# Designing a minibinder against a fibronectin type III domain-containing protein

Our target is a fibronectin type III domain-containing protein from *Phocaeicola coprophilus*.

Target sequence: MIDTRYIKWENKAYTVSSNVSLREIRVFGKGYGKKPEKVQVLHVERDSVDACKCRLIWDPVSNADGYVIRYGISPDKLYNSIQVSNDSARLDFRGLNTDQNYYFSIAAYNENGISQYLENLNKH

Starting binder: SDDDRRREIIITIYVPSTDEEYVVDIRFRWNDDDDRFRVTSIEVTTDDGTYEAVIPSDPEGETVSYDVYGDNGELEILYVNAVTFDINIFIQ

Here is the predicted structure of the unmutated complex.
Amino acid sequence: MIDTRYIKWENKAYTVSSNVSLREIRVFGKGYGKKPEKVQVLHVERDSVDACKCRLIWDPVSNADGYVIRYGISPDKLYNSIQVSNDSARLDFRGLNTDQNYYFSIAAYNENGISQYLENLNKH
Amino acid sequence: SDDDRRREIIITIYVPSTDEEYVVDIRFRWNDDDDRFRVTSIEVTTDDGTYEAVIPSDPEGETVSYDVYGDNGELEILYVNAVTFDINIFIQ
């Protein structure tokens, strides 16, 4: 095996019914290659009719396996995330509160890690 | 009981090229209001110490990102609360 990382995990159960059904653990970073370059531009458009919806469009970067979009109610609180594959440079989704402005950022990732997120965010 | 409503996963990551080890301890509790498990704590132990993530009180999405900072680098942990648990860990 030529993996750069070794993973061991254990599930702690407190009772018979306490088991966790783990589907997947993936670890990125500390590889021998280079992580993707920073995404430079993210366009965000709230739907004019249904403000729970938004469209995000970005310029794809080379060497990316996918992207992580983070969003939240302030630039320091981007706790929600959406992971998308590299075959898309846009995302339409629904789940925002109509009376709430949000900040959005994005990073690109591959097996070697994740790029810096966009900075100096605007509210939407 | 309380035990039925709690879960814990411990993930050990070893990076041979740098001889670094990360022990990630993630604890969950069933949240009745959200009708799903929510992360209640994340601790990352490295050679240099133990670091804790800030846990959001009211996340809105199904997937939540947690940032854990330490002297060995930053970790970003994505937890996807689906039918089964999915965890992605990014080591900076």

Every structure and outcome here is a computational prediction, and none comes from an assay.

## Round 1: S65Q

In the S65Q variant, predicted recognition of the target is poorer than in the starting design. The binder's S65, on strand 5, rests against target R70 and hydrogen-bonds to target S81 and the backbone of target Y79. Glutamine adds a hydrogen bond to R70 but gives up both original bonds, so the longer side chain may disturb the backbone pairing. We keep serine.

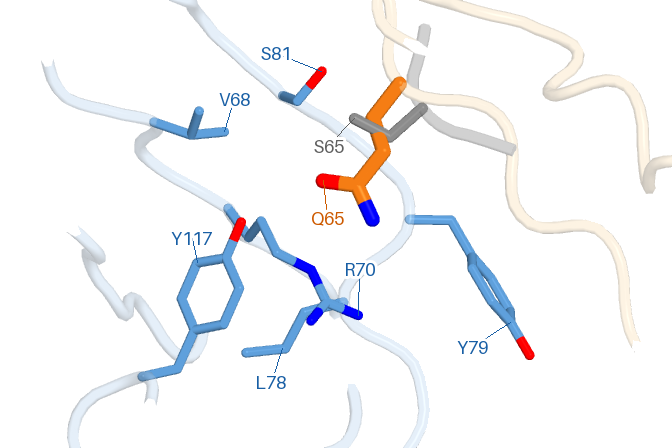
S65Q near target R70, Y79 and S81, with the old side chain gray, the new one orange and target residues blue. These views use one predicted model apiece and draw its polar contacts as dashes; the discussion ignores those that don't recur across predictions.

## Round 2: P56M and V64I

The computed effect of P56M with V64I is severely detrimental. The binder's P56, in a loop, and V64, on strand 5, both lie against target Y79. The variant has no reliable placement on the target, and we cannot apportion blame between the mutations.

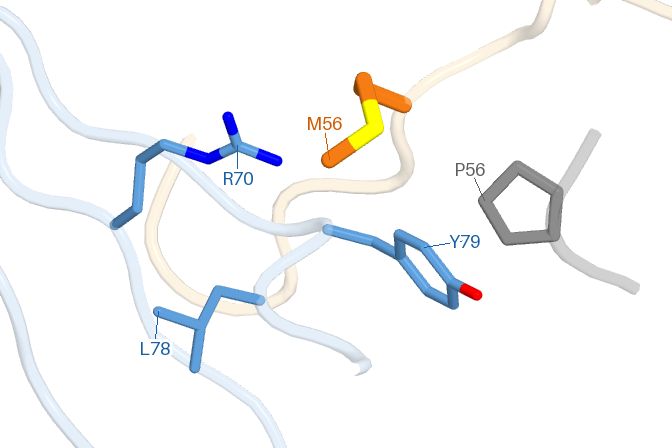
P56M, overlaid on the earlier design's pose, beside target R70, L78 and Y79.

## Round 3: E76V and F90K

For E76V with F90K, the predicted outcome is a large loss of affinity. The binder's E76, on strand 6, forms a salt bridge with target R70, while F90, on strand 7, nestles among target F28, V68, Y109 and I114. No convincing complex emerges afterward. Putting a charge in that hydrophobic patch is plausibly costly, but the salt bridge goes too.

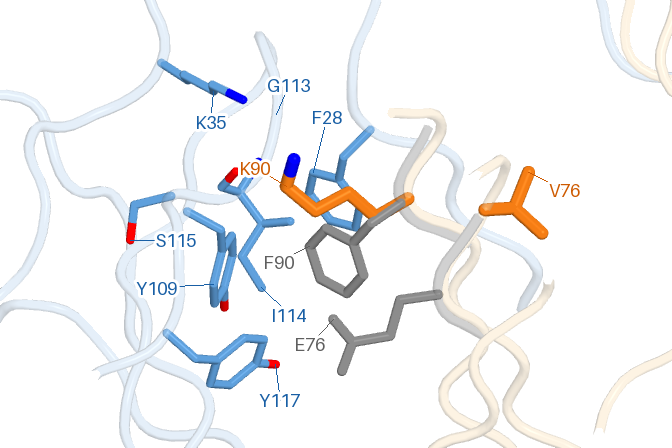
F90K and E76V, overlaid on the earlier pose, with target F28, Y109, I114 and Y117.

## Round 4: P56K

With P56K, the binder is predicted to grip the target far worse. This time the proline against target Y79 changes alone, and that suffices to leave the binding mode uncertain. Its rigid ring may hold the loop in shape.

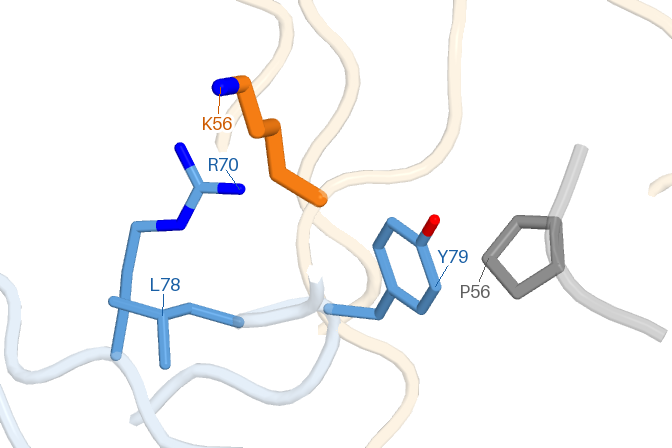
P56K, overlaid on the earlier pose, near target R70, L78 and Y79.

## Round 5: E20P

E20P is expected to make a much looser binder. The binder's E20, on strand 2, forms a salt bridge with target K30, and the variant finds no dependable pose. Proline removes both the charge and a backbone hydrogen-bond donor, so the strand itself may suffer.

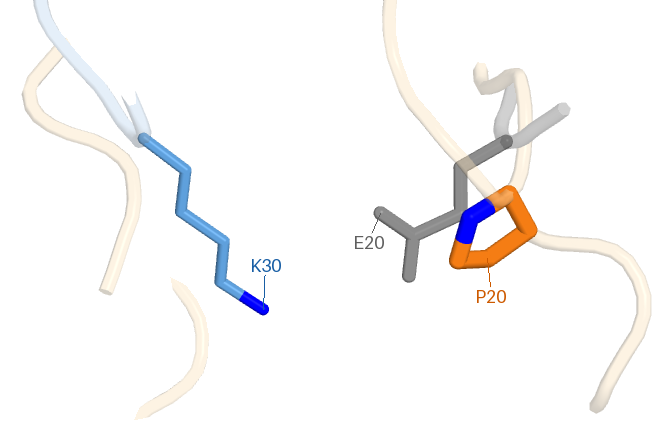
E20P beside target K30.

## Round 6: F85Y and I89L

In the variant carrying F85Y and I89L, modelled recognition is far poorer. On binder strand 7, F85 touches target V20 and L22, and I89 touches target V27. We add a hydroxyl at one hydrophobic contact and move a branch point at the other. Without a trustworthy complex, either could be responsible.

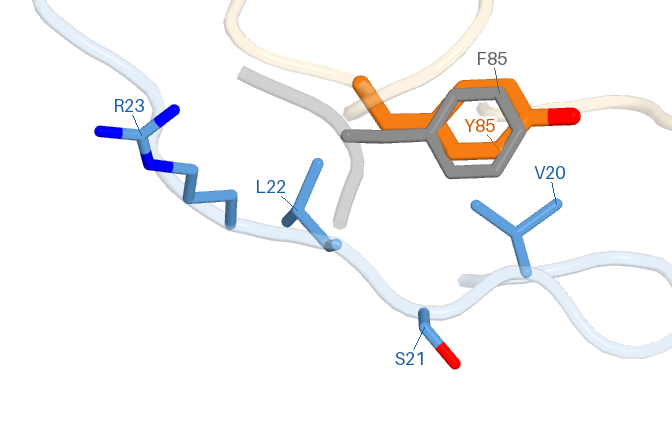
F85Y with target V20, S21, L22 and R23.

## Round 7: F85G

The predicted effect of F85G on binding is roughly neutral. Glycine loses the ring's contacts with target V20 and L22, yet pairs its backbone with target R23 and E24. The binder's own F28 now reaches V20, perhaps compensating. The starting design remains the best design so far.

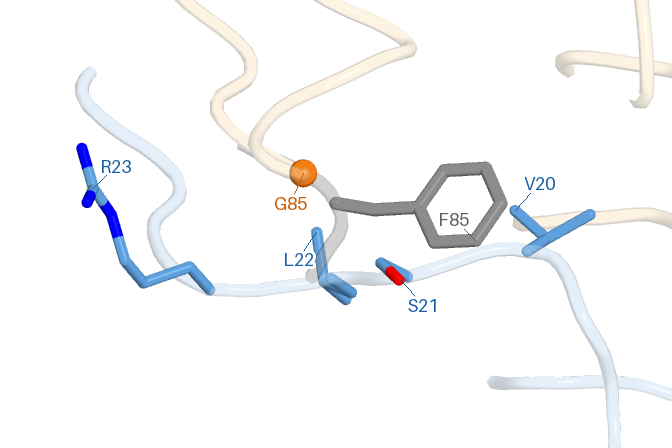
F85G with target V20, S21, L22 and R23.

## Round 8: S65A

For S65A, the prediction is a gain of affinity. Alanine keeps the contact with target R70 and the backbone bond to target Y79, which glutamine loses. The binder's own Y79 also settles against target V68 and R70, while its E76 leaves target Y117. Small size seems to matter more here than serine's bond to target S81. We carry S65A forward.

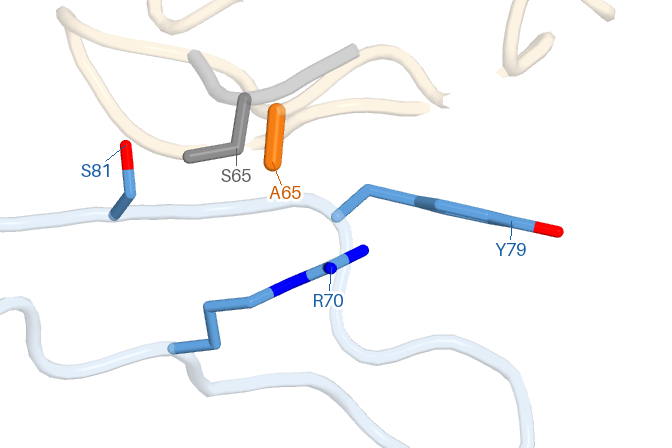
S65A among target R70, Y79 and S81.

## Round 9: G61A

With G61A, the modelled binder grips the target far better than the best design so far. This loop residue keeps its backbone hydrogen bond to target N80 and now packs against that residue too. One methyl group probably fills a small space, and it may also stiffen the loop. We keep G61A.

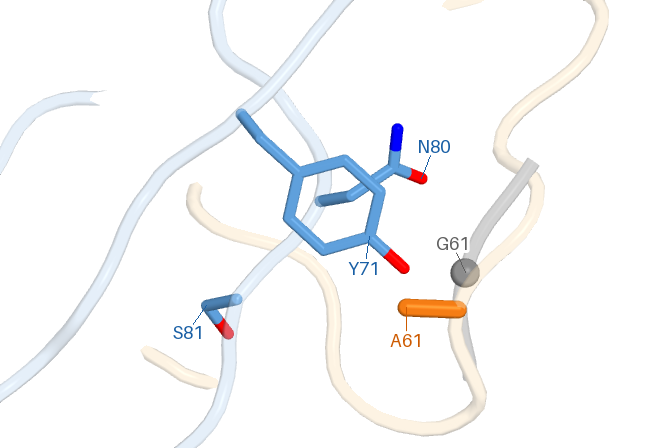
G61A near target Y71, N80 and S81.

## Round 10: E8R and Y79F

Together, E8R and Y79F are expected to make a tighter binder. In the best design so far, E8 on binder strand 1 has shifted to pair with target N19. R8 instead pairs with and leans on target K12, restoring the starting alignment. On strand 6, the binder's F79 loses tyrosine's hydrogen bond to target Y117 but still covers target V68, R70, S81 and I114, suggesting that the ring suffices. Neither mutation can claim the credit alone, and both go forward.

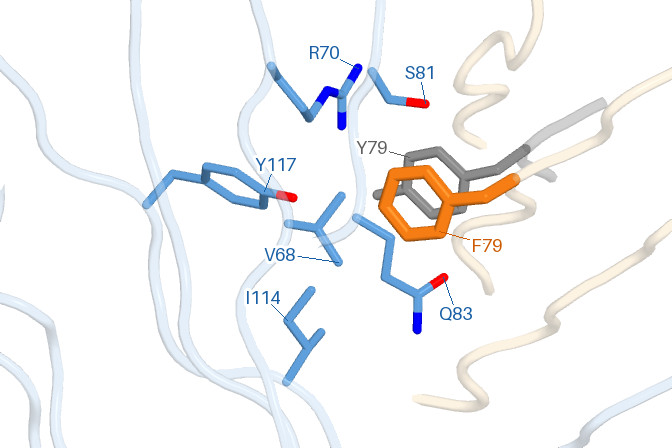
Binder Y79F among target V68, R70, S81, I114 and Y117.

## Round 11: P56L

In the P56L variant, computed recognition is far poorer than in the best design so far. Leucine still touches target Y79 and even adds a backbone bond to target S81. But the binder's nearby E60 loses its bonds to target N80 and Y102, which again suggests that proline organizes this loop.

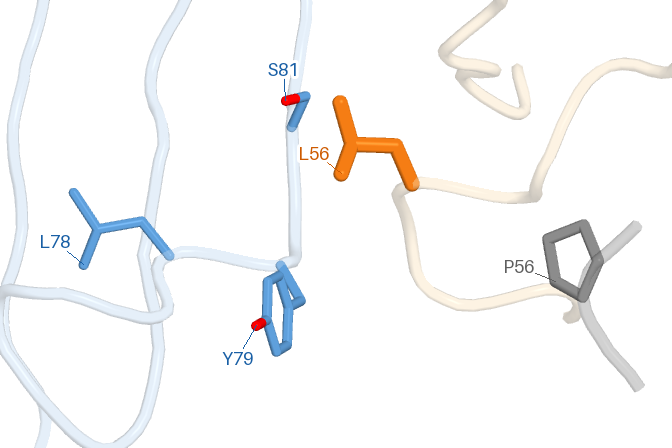
P56L, with the old binder overlaid on the new pose, beside target L78, Y79 and S81.

## Round 12: T63N and I89V

The predicted effect of T63N with I89V is strongly detrimental. On binder strand 5, N63 keeps its backbone pairing with target S81 but loses threonine's additional bond there. The shorter V89 stays paired with target R26 and F28, yet no longer reaches V27. The binder's F79 also loses much of its packing. Either mutation could contribute.

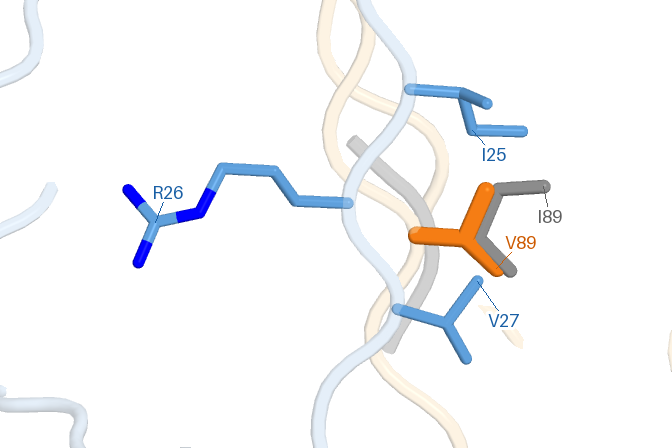
I89V opposite target I25, R26 and V27.

## Round 13: R7Y

For R7Y, the computed outcome is a large loss of affinity. R7, on binder strand 1, lies against target S18 and V20. Tyrosine keeps the V20 contact and hydrogen-bonds to S18, so the local contacts explain little. Farther away, the binder's F79 leaves target V68, R70 and S81, which may matter more.

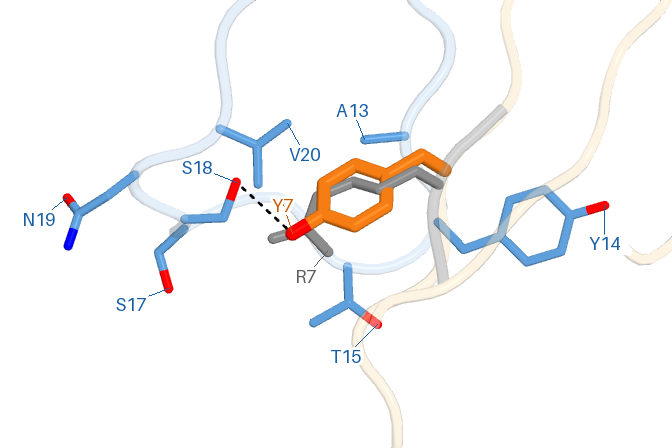
R7Y near target Y14, S18, N19 and V20.

## Round 14: P56S and D86E

With P56S and D86E, the predicted grip is much worse. The binder shifts, and S56 trades proline's contact with target Y79 for a hydrogen bond to target R70. On strand 7, E86 loses aspartate's salt bridge to target R23 and its bond to the backbone of target E24, while staying near E24's negative charge. Both changes look costly, but we cannot separate them.

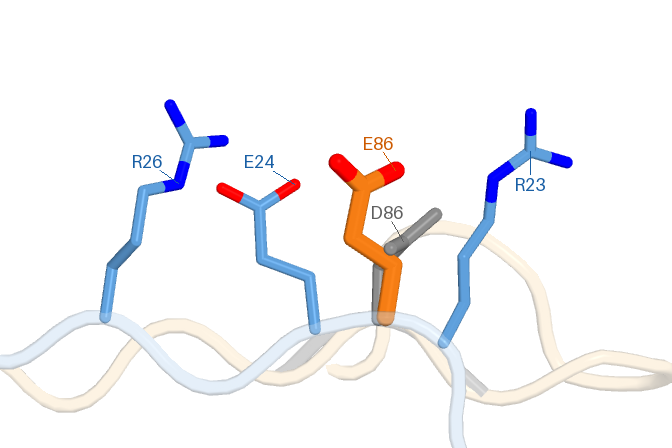
D86E beside target R23, E24 and R26.

## Round 15: I89F

I89F is expected to make the binder much looser. The binder's I89 fits against target V27 while pairing with the backbone of target R26 and F28. With phenylalanine, no credible pose appears. The ring may be the wrong shape for these closely paired strands.

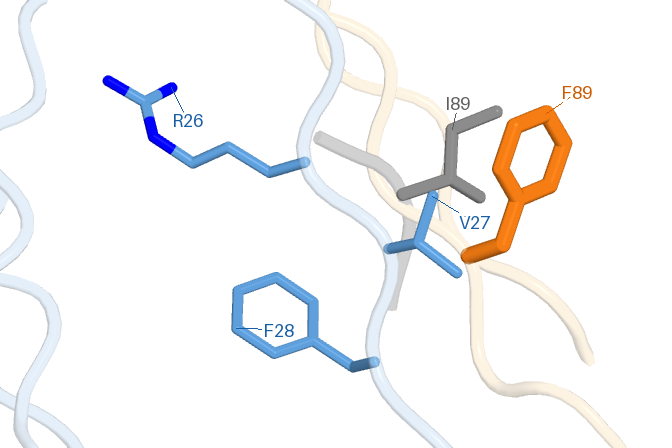
I89F opposite target R26, V27 and F28.

## Round 16: R8G

In the R8G variant, predicted recognition is far poorer. Glycine keeps the backbone pairing with target K12 but loses the side-chain contact, and the binder's R27 now sits near K12's like charge. Glycine's flexibility may also weaken strand 1. We keep arginine.

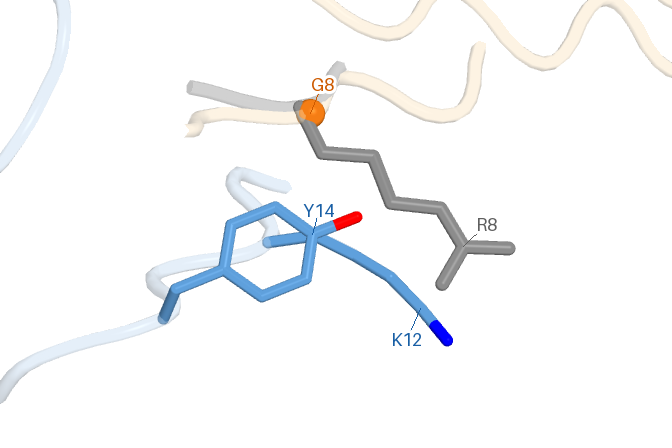
R8G beside target K12 and Y14.

## What this target wants

The best design overall comes from round 10. It carries E8R, G61A, S65A and Y79F, and is predicted to bind far better than the start.

Final binder: SDDDRRRRIIITIYVPSTDEEYVVDIRFRWNDDDDRFRVTSIEVTTDDGTYEAVIPSDPEAETVAYDVYGDNGELEILFVNAVTFDINIFIQ

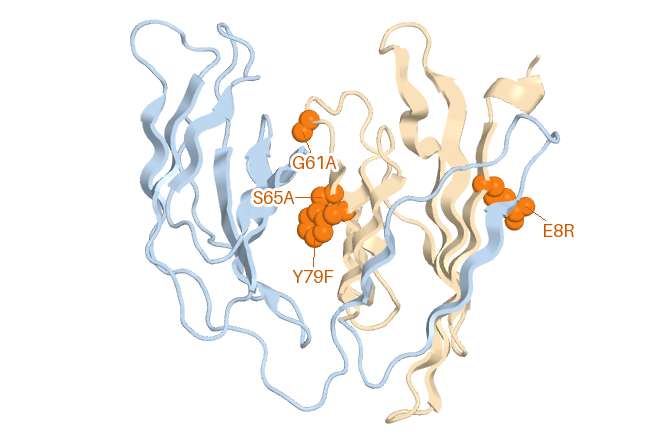
The final complex, with the target pale blue, the binder pale orange and the side chains changed from the start as orange spheres.

The predictions favor a binder that pairs backbones with the target in three places: strand 1 along target Y6 to K12, strand 5 along target Y79 to S81, and strand 7 along target R23 to F28.

On that framework, they favor small side chains at binder positions 61 and 65, with alanine the best tried at each. They favor keeping the binder's P56 against target Y79, I89 against target V27, and R7 against target S18 and V20. Arginine at 8 and phenylalanine at 79 help as a pair. The binder's acidic E20 and D86 meet target K30 and R23, and its aromatic F90 covers a hydrophobic patch, although no round isolates those interactions. The ring at binder position 85 appears dispensable.

They discourage glutamine at binder position 65, tyrosine at 7, replacements for P56 or I89, and poor strand formers such as glycine at 8 or proline at 20.